Residue replacements in a minibinder against a GIY-YIG domain protein

The target is a GIY-YIG domain-containing protein from Spirochaetia.

Target sequence: MNSRTSSPSSTSSVYFLYIIRTSSNTLYTGITTDLERRWKEHSRLKAGSKYLKAVRPQELVAAWLLETDETTDIPVRSLASKLESKVKSLDREQKLQLIQRPSRIKRFDECQVCRCKSIHASRRRAIEKLI

Starting binder sequence: MTVDELLELMGKAGDNMLEMRKKMLKQEYEKVFEKNGEAAKKLIAIAKKLQSLYAIYLEKFENGESTDEIDDEIEKTFDEFYDLAEEEIKKINQ

This is the structural model for those sequences.
């Protein structure tokens, strides 16, 4: 008997890693499957992270798409979570250098086993306007 | 071309600089422009190349075309800019 509880089993899975500059000039790191939705959540008073409700996001200063295909054995969520931990552990100057040179994301092991592509500033500016 | 104009061109090409870092980079790049005119010319040429590549990127993106090739070229060109700039700043600071 056909059982159609669809979980999306994707031949391609996507995560985003992002860095937000806040109203207090701090740098907040996060991951999401939907960058536009997550930005809108952070920008609203009752959604998003507790931290960003208090200090308000001002700019999406960097973001990267992480993508696997059907030949990759490691779930993109696992790669994104590990990469998020590593980027969060960077000090402020290290984060600023990563923001300035987004290609340096490829130095992390996680970005050697999946596609890591930076999101151009024009796209980030457009996302910021979705509030 | 002035350093202010160079930094504005880089920003229009999608550079991710924060405002505070721009001020520091302005001071450093002014020293490069003063002390090594050949490096200054190369930095300006790379920034102009980035402007051209970014125009191609925007056209492809707006038309729903693949940007994979142009993304790679833009990334390499940003790295070329910063590799040269950092090398020259290190020479000045020695």
């Amino acid at each position: 008997m056909n059982s159609r509880t669809s979980s999306p089993s994707s031949t391609s899975s996507v995560y985003f890693l992002y860095i937000i500059r806040t109203s207090s000039n701090t740098l907040y790191t996060g991951i999401t499957t939907d960058l536009e939705r997550r930005w809108k959540e952070h920008s609203r008073l009752k959604a998003g992270s507790k931290y960003l409700k208090a200090v308000r996001p001002q700019e999406l200063v960097a973001a990267w798409l992480l993508e696997t295909d059907e030949t990759t054995d490691i779930p993109v969520r696992s790669l994104a979570s590990k990469l998020e931990s590593k980027v969060k552990s960077l000090d402020r100057e290290q984060k600023l250098q990563l923001i300035q040179r987004p290609s340096r994301i490829k130095r992390f092991d996680e970005c050697q086993v999946c596609r890591c592509k930076s999101i151009h500033a024009s796209r980030r500016r457009a996302i910021e306007k979705l509030i | 071309m002035t350093v202010d104009e160079l930094l504005e061109l880089m920003g229009k090409a999608g550079d991710n600089m924060l405002e505070m870092r721009k001020k520091m980079l302005k001071q450093e790049y002014e020293k490069v422009f003063e002390k090594n005119g050949e490096a200054a010319k190369k930095l300006i040429a790379i920034a102009k190349k980035l402007q051209s590549l970014y125009a191609i990127y925007l056209e492809k993106f707006e038309n729903g075309e693949s940007t994979d090739e142009i993304d790679d070229e833009i990334e390499k060109t940003f790295d070329e800019f910063y590799d040269l700039a950092e090398e020259e700043i290190k020479k000045i600071n020695q």

All structures and outcomes described here are model predictions rather than experimental measurements.

The first mutant is D71->T/Y82->R/E86->L, and it is predicted to bind much more weakly than the starting design, which serves as the reference. All three positions lie in the binder's fourth helix. In the reference, D71 forms a salt bridge with target K117 and a hydrogen bond with H120, Y82 rests against target Q100 and R101, and E86 pairs with target R101 and R104. The replacements remove negative charge and add positive charge opposite a basic surface. This may explain why no reliable complex is predicted, although their separate effects are unknown.

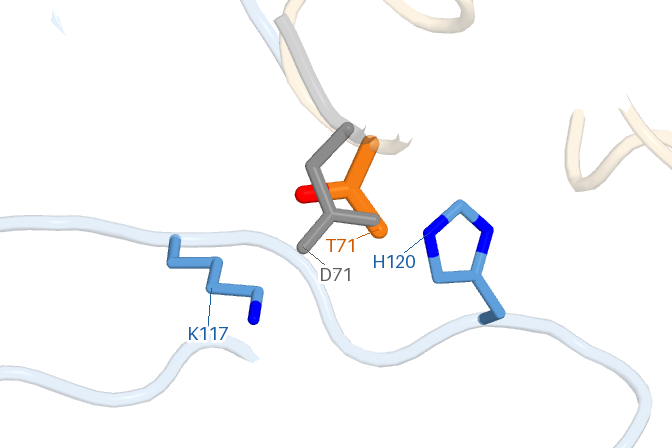
D71->T is laid onto the earlier design's pose near target K117 and H120, with the old side chain gray, the new one orange and target residues blue. Here and below, any dashes link polar atoms that lie close in one sampled model; some don't hold up in repeat predictions, and the text doesn't count them.

According to the prediction, L18->F/D71->Q/Y82->F binds far worse than the reference. Binder L18 sits in a loop and lies against the hydrophobic target residues V61 and L96, where phenylalanine may be too bulky. Glutamine at 71 lacks the charge for a salt bridge to target K117, and phenylalanine at 82 keeps the ring but loses the hydroxyl. The mutant has no dependable placement on the target, and any of the three could be responsible.

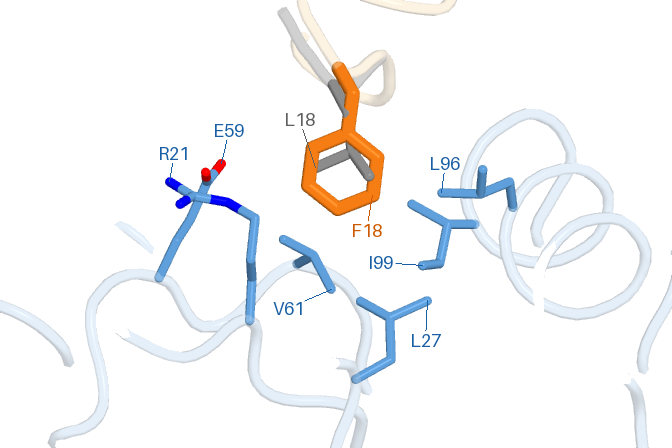
L18->F is shown with target V61, L96 and I99.

The L58->N/F61->I/Y82->R mutant is expected to bind much more weakly than the reference. In the binder's third helix, L58 only grazes target S122, while F61 lies against target R123. An aromatic ring offers arginine a flat face that isoleucine cannot supply, and arginine at 82 would bring a like charge toward target R101. Either could contribute to the model's failure to settle on a complex.

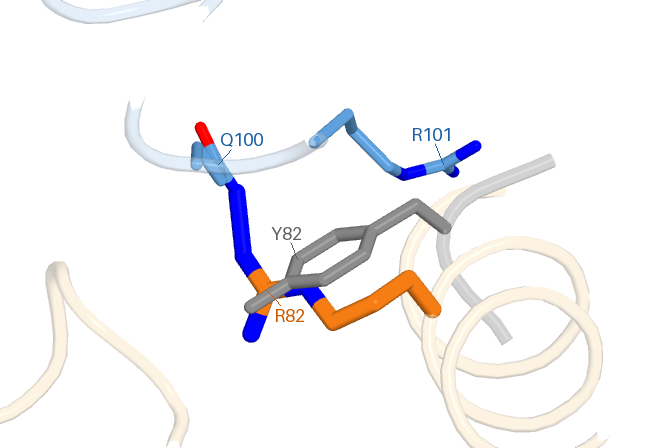
Y82->R is shown with target Q100 and R101.

After D15->E/N16->S/D71->N, the predicted interface is far less stable. Binder D15 makes only marginal contact with target Q100, but its loop neighbor N16 rests on target I99 and hydrogen bonds to both the I99 backbone and R124. Serine may be too short to span these partners, while asparagine at 71 keeps the shape of aspartate without its charge. No trustworthy binding geometry emerges to distinguish these possibilities.

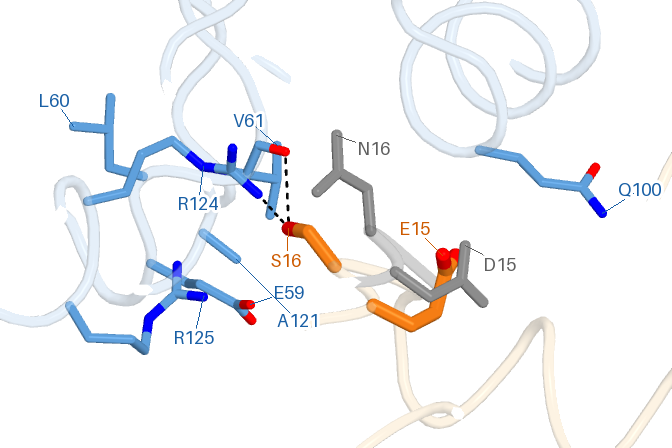
N16->S and D15->E are shown with target V61, Q100 and R124.

With N16->E/Y54->T/E75->W in place, the target is expected to be engaged far less well than by the reference. Glutamate at 16 cannot donate a hydrogen bond to the target backbone as an amide can. Threonine is unlikely to match the reach of Y54, which extends from the third helix to lie on target H120 and hydrogen bond to S122. Tryptophan at 75 removes the charge that pairs with target K106. Several separate attachments are thus altered together, and the position of the binder becomes uncertain.

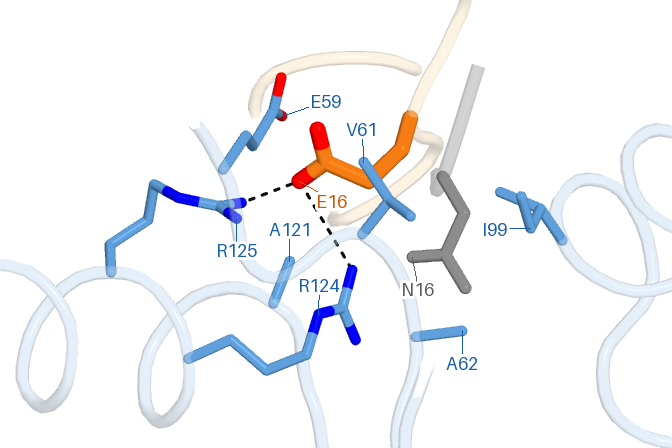
N16->E is shown with target V61, I99 and R124.

The single replacement V3->A is predicted to be unfavorable for binding. Position 3 is in the binder's first helix, and neither side chain makes lasting contact with the target. Elsewhere, binder R21 gains contact with target L96, and Y54 loses a hydrogen bond to target S122. A small change in the binder's own packing is conceivable, but the contacts give no direct explanation.

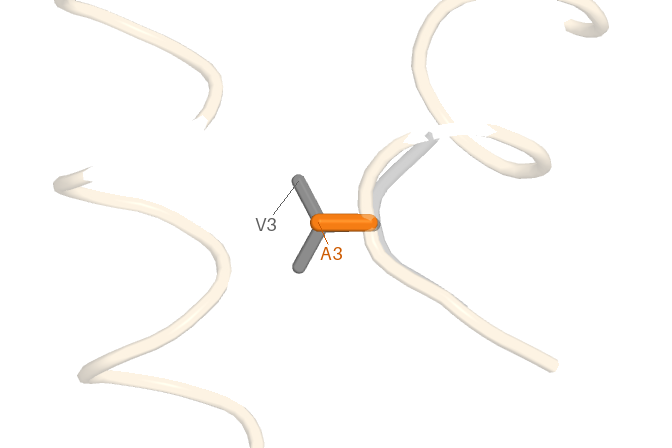
V3->A is shown, with no target residue close enough to be drawn.

The predicted effect of L58->V is that binding gets neither stronger nor weaker. The shorter side chain gives up leucine's slight contact with target S122, and binder R21 loses its hydrogen bond to target Q100. Position 58 appears to be peripheral enough to accept a smaller hydrophobic residue. With no gain, the replacement is not kept.

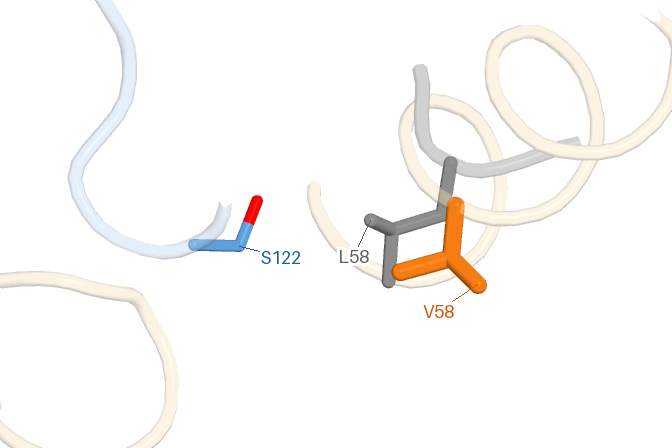
L58->V is shown with target S122.

According to the prediction, A45->E binds about as well as the reference. This third-helix position has no persistent target contact before or after, although binder Y54 loses its hydrogen bond to the backbone of target S122. Extra negative charge seems to offer little when it has no basic partner within reach. The starting design remains the reference.

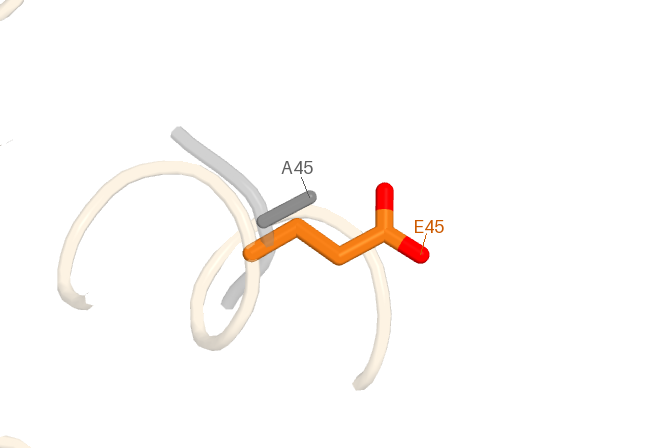
A45->E is shown, with no target residue near enough to appear.

The E75->W mutant is predicted to bind far more weakly than the reference. Binder E75, in the fourth helix, fits against target S103 and forms a salt bridge with K106. Tryptophan puts a large neutral ring into this polar site, and no reliable complex is obtained. This replacement is therefore enough to disrupt the predicted interface without its earlier companions at 16 and 54, though lost charge and added bulk cannot be told apart.

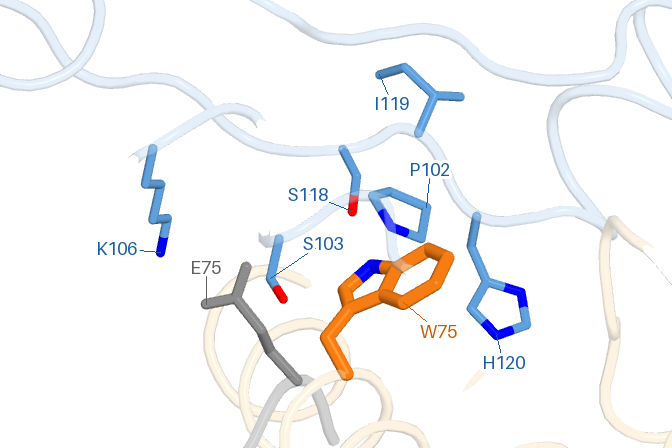
E75->W is shown with target S103, K106 and H120.

The modelled interface after N16->W is less stable than that of the reference. Tryptophan loses asparagine's contacts with target I99 and R124 and only brushes E59. The binder also shifts on the target, and its Y54 no longer hydrogen bonds to the backbone of target S122. The large ring apparently cannot stand in for a compact amide, and the disturbance reaches beyond the loop.

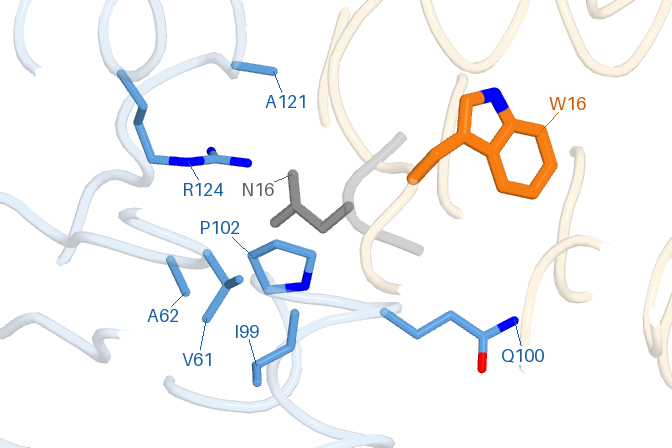
N16->W is shown with target V61, I99 and R124.

With Y57->N/D83->Q/E86->D in place, the target is predicted to be held much more weakly. Binder Y57 lies against target H120 in the reference, while D83 and E86 both pair with target R101, and E86 also with R104. The mutant removes the ring at 57, neutralizes 83 and shortens the acid at 86. Lost packing and poorer charge pairing are both plausible reasons why the model cannot place it with confidence.

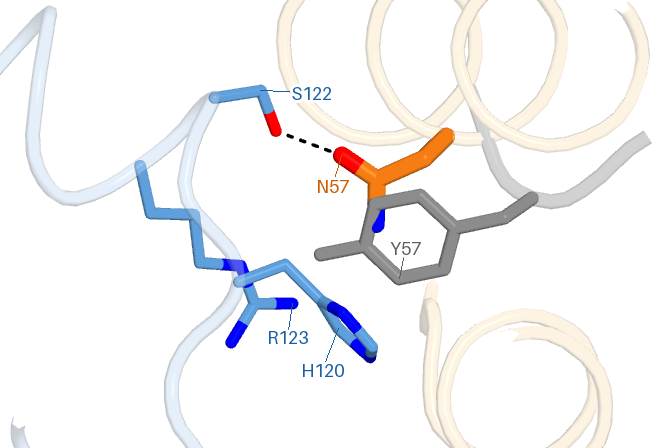
Y57->N is shown with target H120, S122 and R123.

For F61->K/D68->E/Y82->W, the computed effect on binding is strongly unfavorable. Lysine at 61 puts a positive charge where a ring lay against target R123. Glutamate lengthens D68, a fourth-helix acid that bridges target R115 and K117, and tryptophan enlarges the ring beside target Q100 and R101. Repulsion or crowding could account for the lack of a well-defined complex, but no single replacement can be blamed.

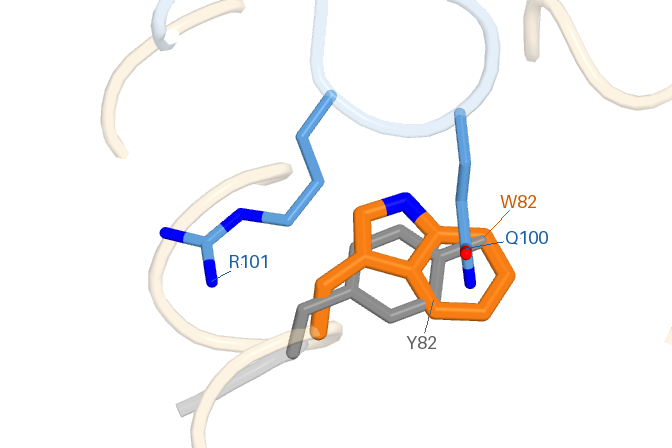
Y82->W is shown with target Q100 and R101.

The expected effect of N16->F is that binding gets much weaker. Phenylalanine has no polar side-chain atoms with which to reproduce the hydrogen bonds to target I99 and R124, and the mutant finds no convincing position on the target. Together with the tryptophan result, this suggests that the site needs the small size or the hydrogen bonding of asparagine more than it needs hydrophobic surface.

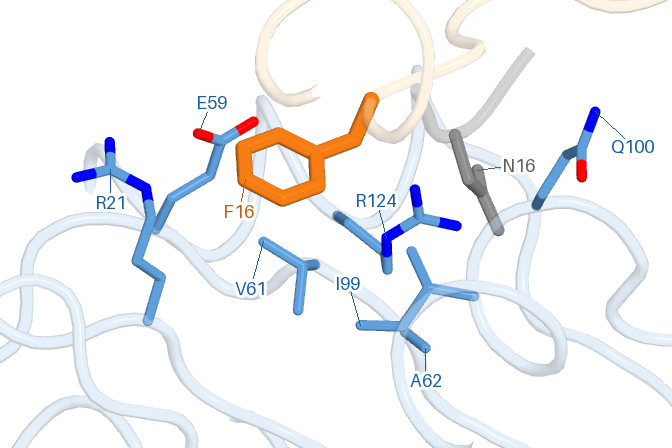
N16->F is shown with target V61, I99 and R124.

According to the prediction, G14->A/D15->M/Y82->D binds far worse than the reference. Binder G14 only skims target A121, but alanine could restrict the loop's backbone, and methionine places a long side chain next to N16. Aspartate at 82 might seem suited to target R101, yet it sacrifices the ring that lies against that residue and Q100. The predicted complex is too uncertain to show which change matters.

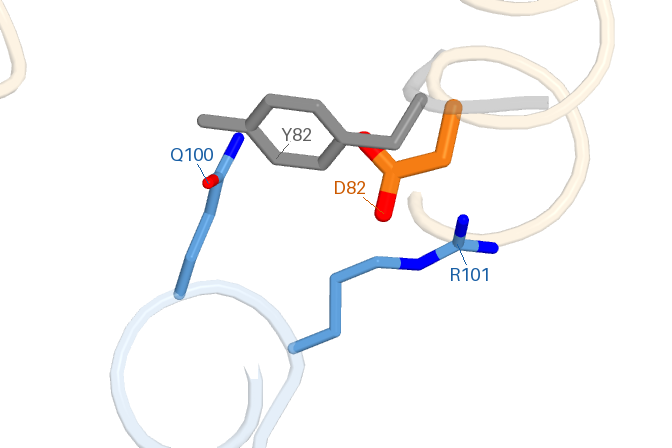
Y82->D is laid onto the earlier design's pose beside target Q100 and R101.

The D15->A mutant is expected to bind much more strongly than the reference. Alanine makes no lasting target contact, giving up even the slight one that aspartate had with Q100. The gains appear in neighboring binder residues: N16 adds a hydrogen bond to the backbone of target V61, L18 now rests on target I99, and R21 on target L96. A small neutral side chain at 15 may let the loop settle more closely against the target. The earlier glutamate and methionine are both larger, though neither was tested alone. D15->A is kept, and this mutant becomes the reference.

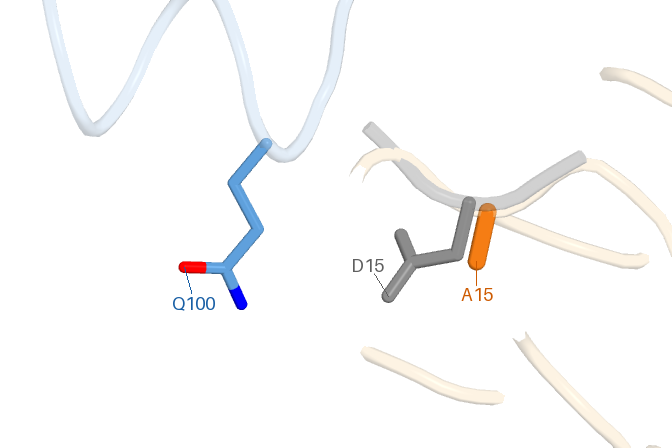
D15->A is shown with target Q100.

After Q27->A, the modelled interface is about as stable as that of the new reference. Position 27, in the binder's second helix, stays clear of the target with either side chain. Binder L18 picks up contact with target L96, without appreciable benefit, and the replacement is not retained.

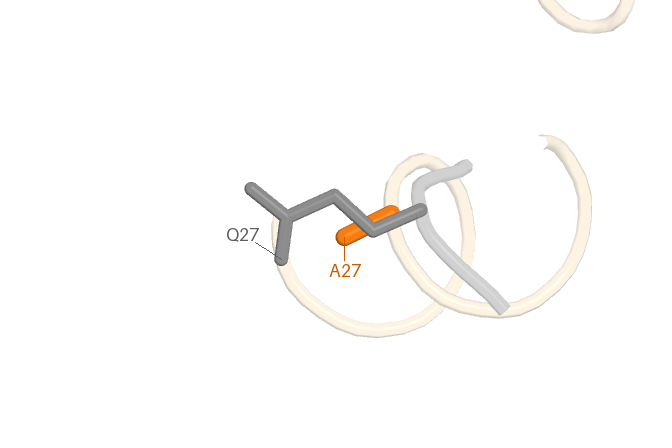
Q27->A is shown, with no target residue within drawing distance.

With M17->L/D68->E/F78->W in place, the target is predicted to be engaged better than by the reference. Neither loop position 17 nor fourth-helix position 78 makes sustained target contact, before or after. E68 keeps the salt bridge to target R115 but loses the one to K117, so the contacts do not explain the gain. Improved packing within the binder is one possibility. The result does show that D68->E, also present in an earlier unfavorable mutant, can be tolerated in this setting. All three replacements join D15->A in the new reference.

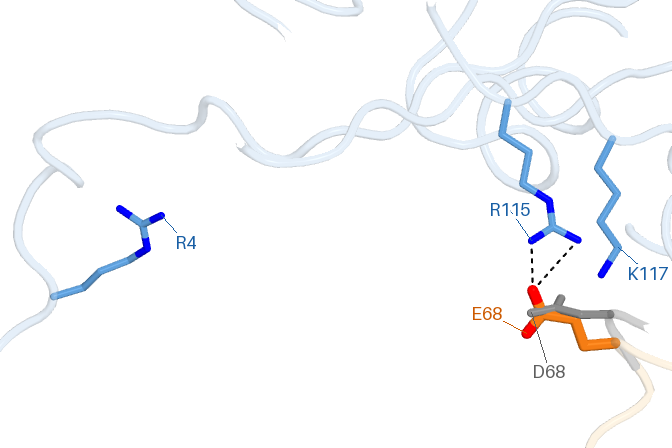
D68->E is shown with target R115 and K117.

The predicted effect of L25->Q/Y54->H/I74->V on binding is unfavorable. Binder L25, in the second helix, lies against target Q100, which glutamine hardly reaches. Histidine at 54 loses tyrosine's hydrogen bonds to target S122 and most of its contact with H120, and valine at 74 no longer meets H120 as isoleucine did. Binder N16 and F61 gain contact with target Q100 and S122, respectively, but hydrogen bonds from N16 to target V61, D71 to target H120, and the D79 backbone to target R101 disappear. A looser fit around H120 probably contributes, and the reference is unchanged.

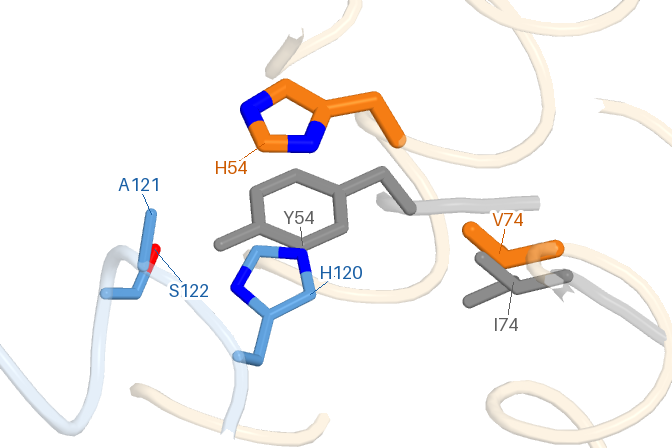
Y54->H and I74->V are shown with target H120, A121 and S122.

The best design overall is D15->A/M17->L/D68->E/F78->W. It has a confidently modelled interface and is predicted to bind far better than the starting design.

Final binder sequence: MTVDELLELMGKAGANLLEMRKKMLKQEYEKVFEKNGEAAKKLIAIAKKLQSLYAIYLEKFENGESTEEIDDEIEKTWDEFYDLAEEEIKKINQ

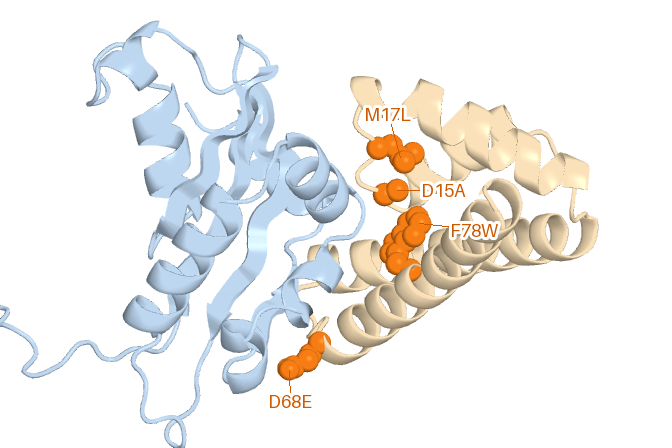
The final complex is shown with the target pale blue, the binder pale orange and the side chains that differ from the start as orange spheres.

For this target, the predictions favor a closely fitting binder loop, with a small neutral residue at 15, asparagine at 16 to hydrogen bond with target V61, I99 and R124, and leucine at 18 against target V61 and I99. Beside the loop, binder M20 and R21 cover target L96, R21 pairs with target E93, and L25 meets target Q100. The best design also keeps Y54, Y57 and I74 around target H120, F61 against target R123, and Y82 against target Q100 and R101. Along the fourth helix, acids face the target's basic residues: 68 pairs with R115, 71 with K117, 75 with K106, 79 and 83 with R101, and 86 with R101 and R104.

The clearest things to avoid are aromatic residues at binder position 16, tryptophan at 75 and alanine at 3. The predictions also disfavor neutralizing the interface acids, shrinking the side chains around target H120, or replacing F61 or Y82, although that evidence comes mostly from combined replacements and is less certain for any one position.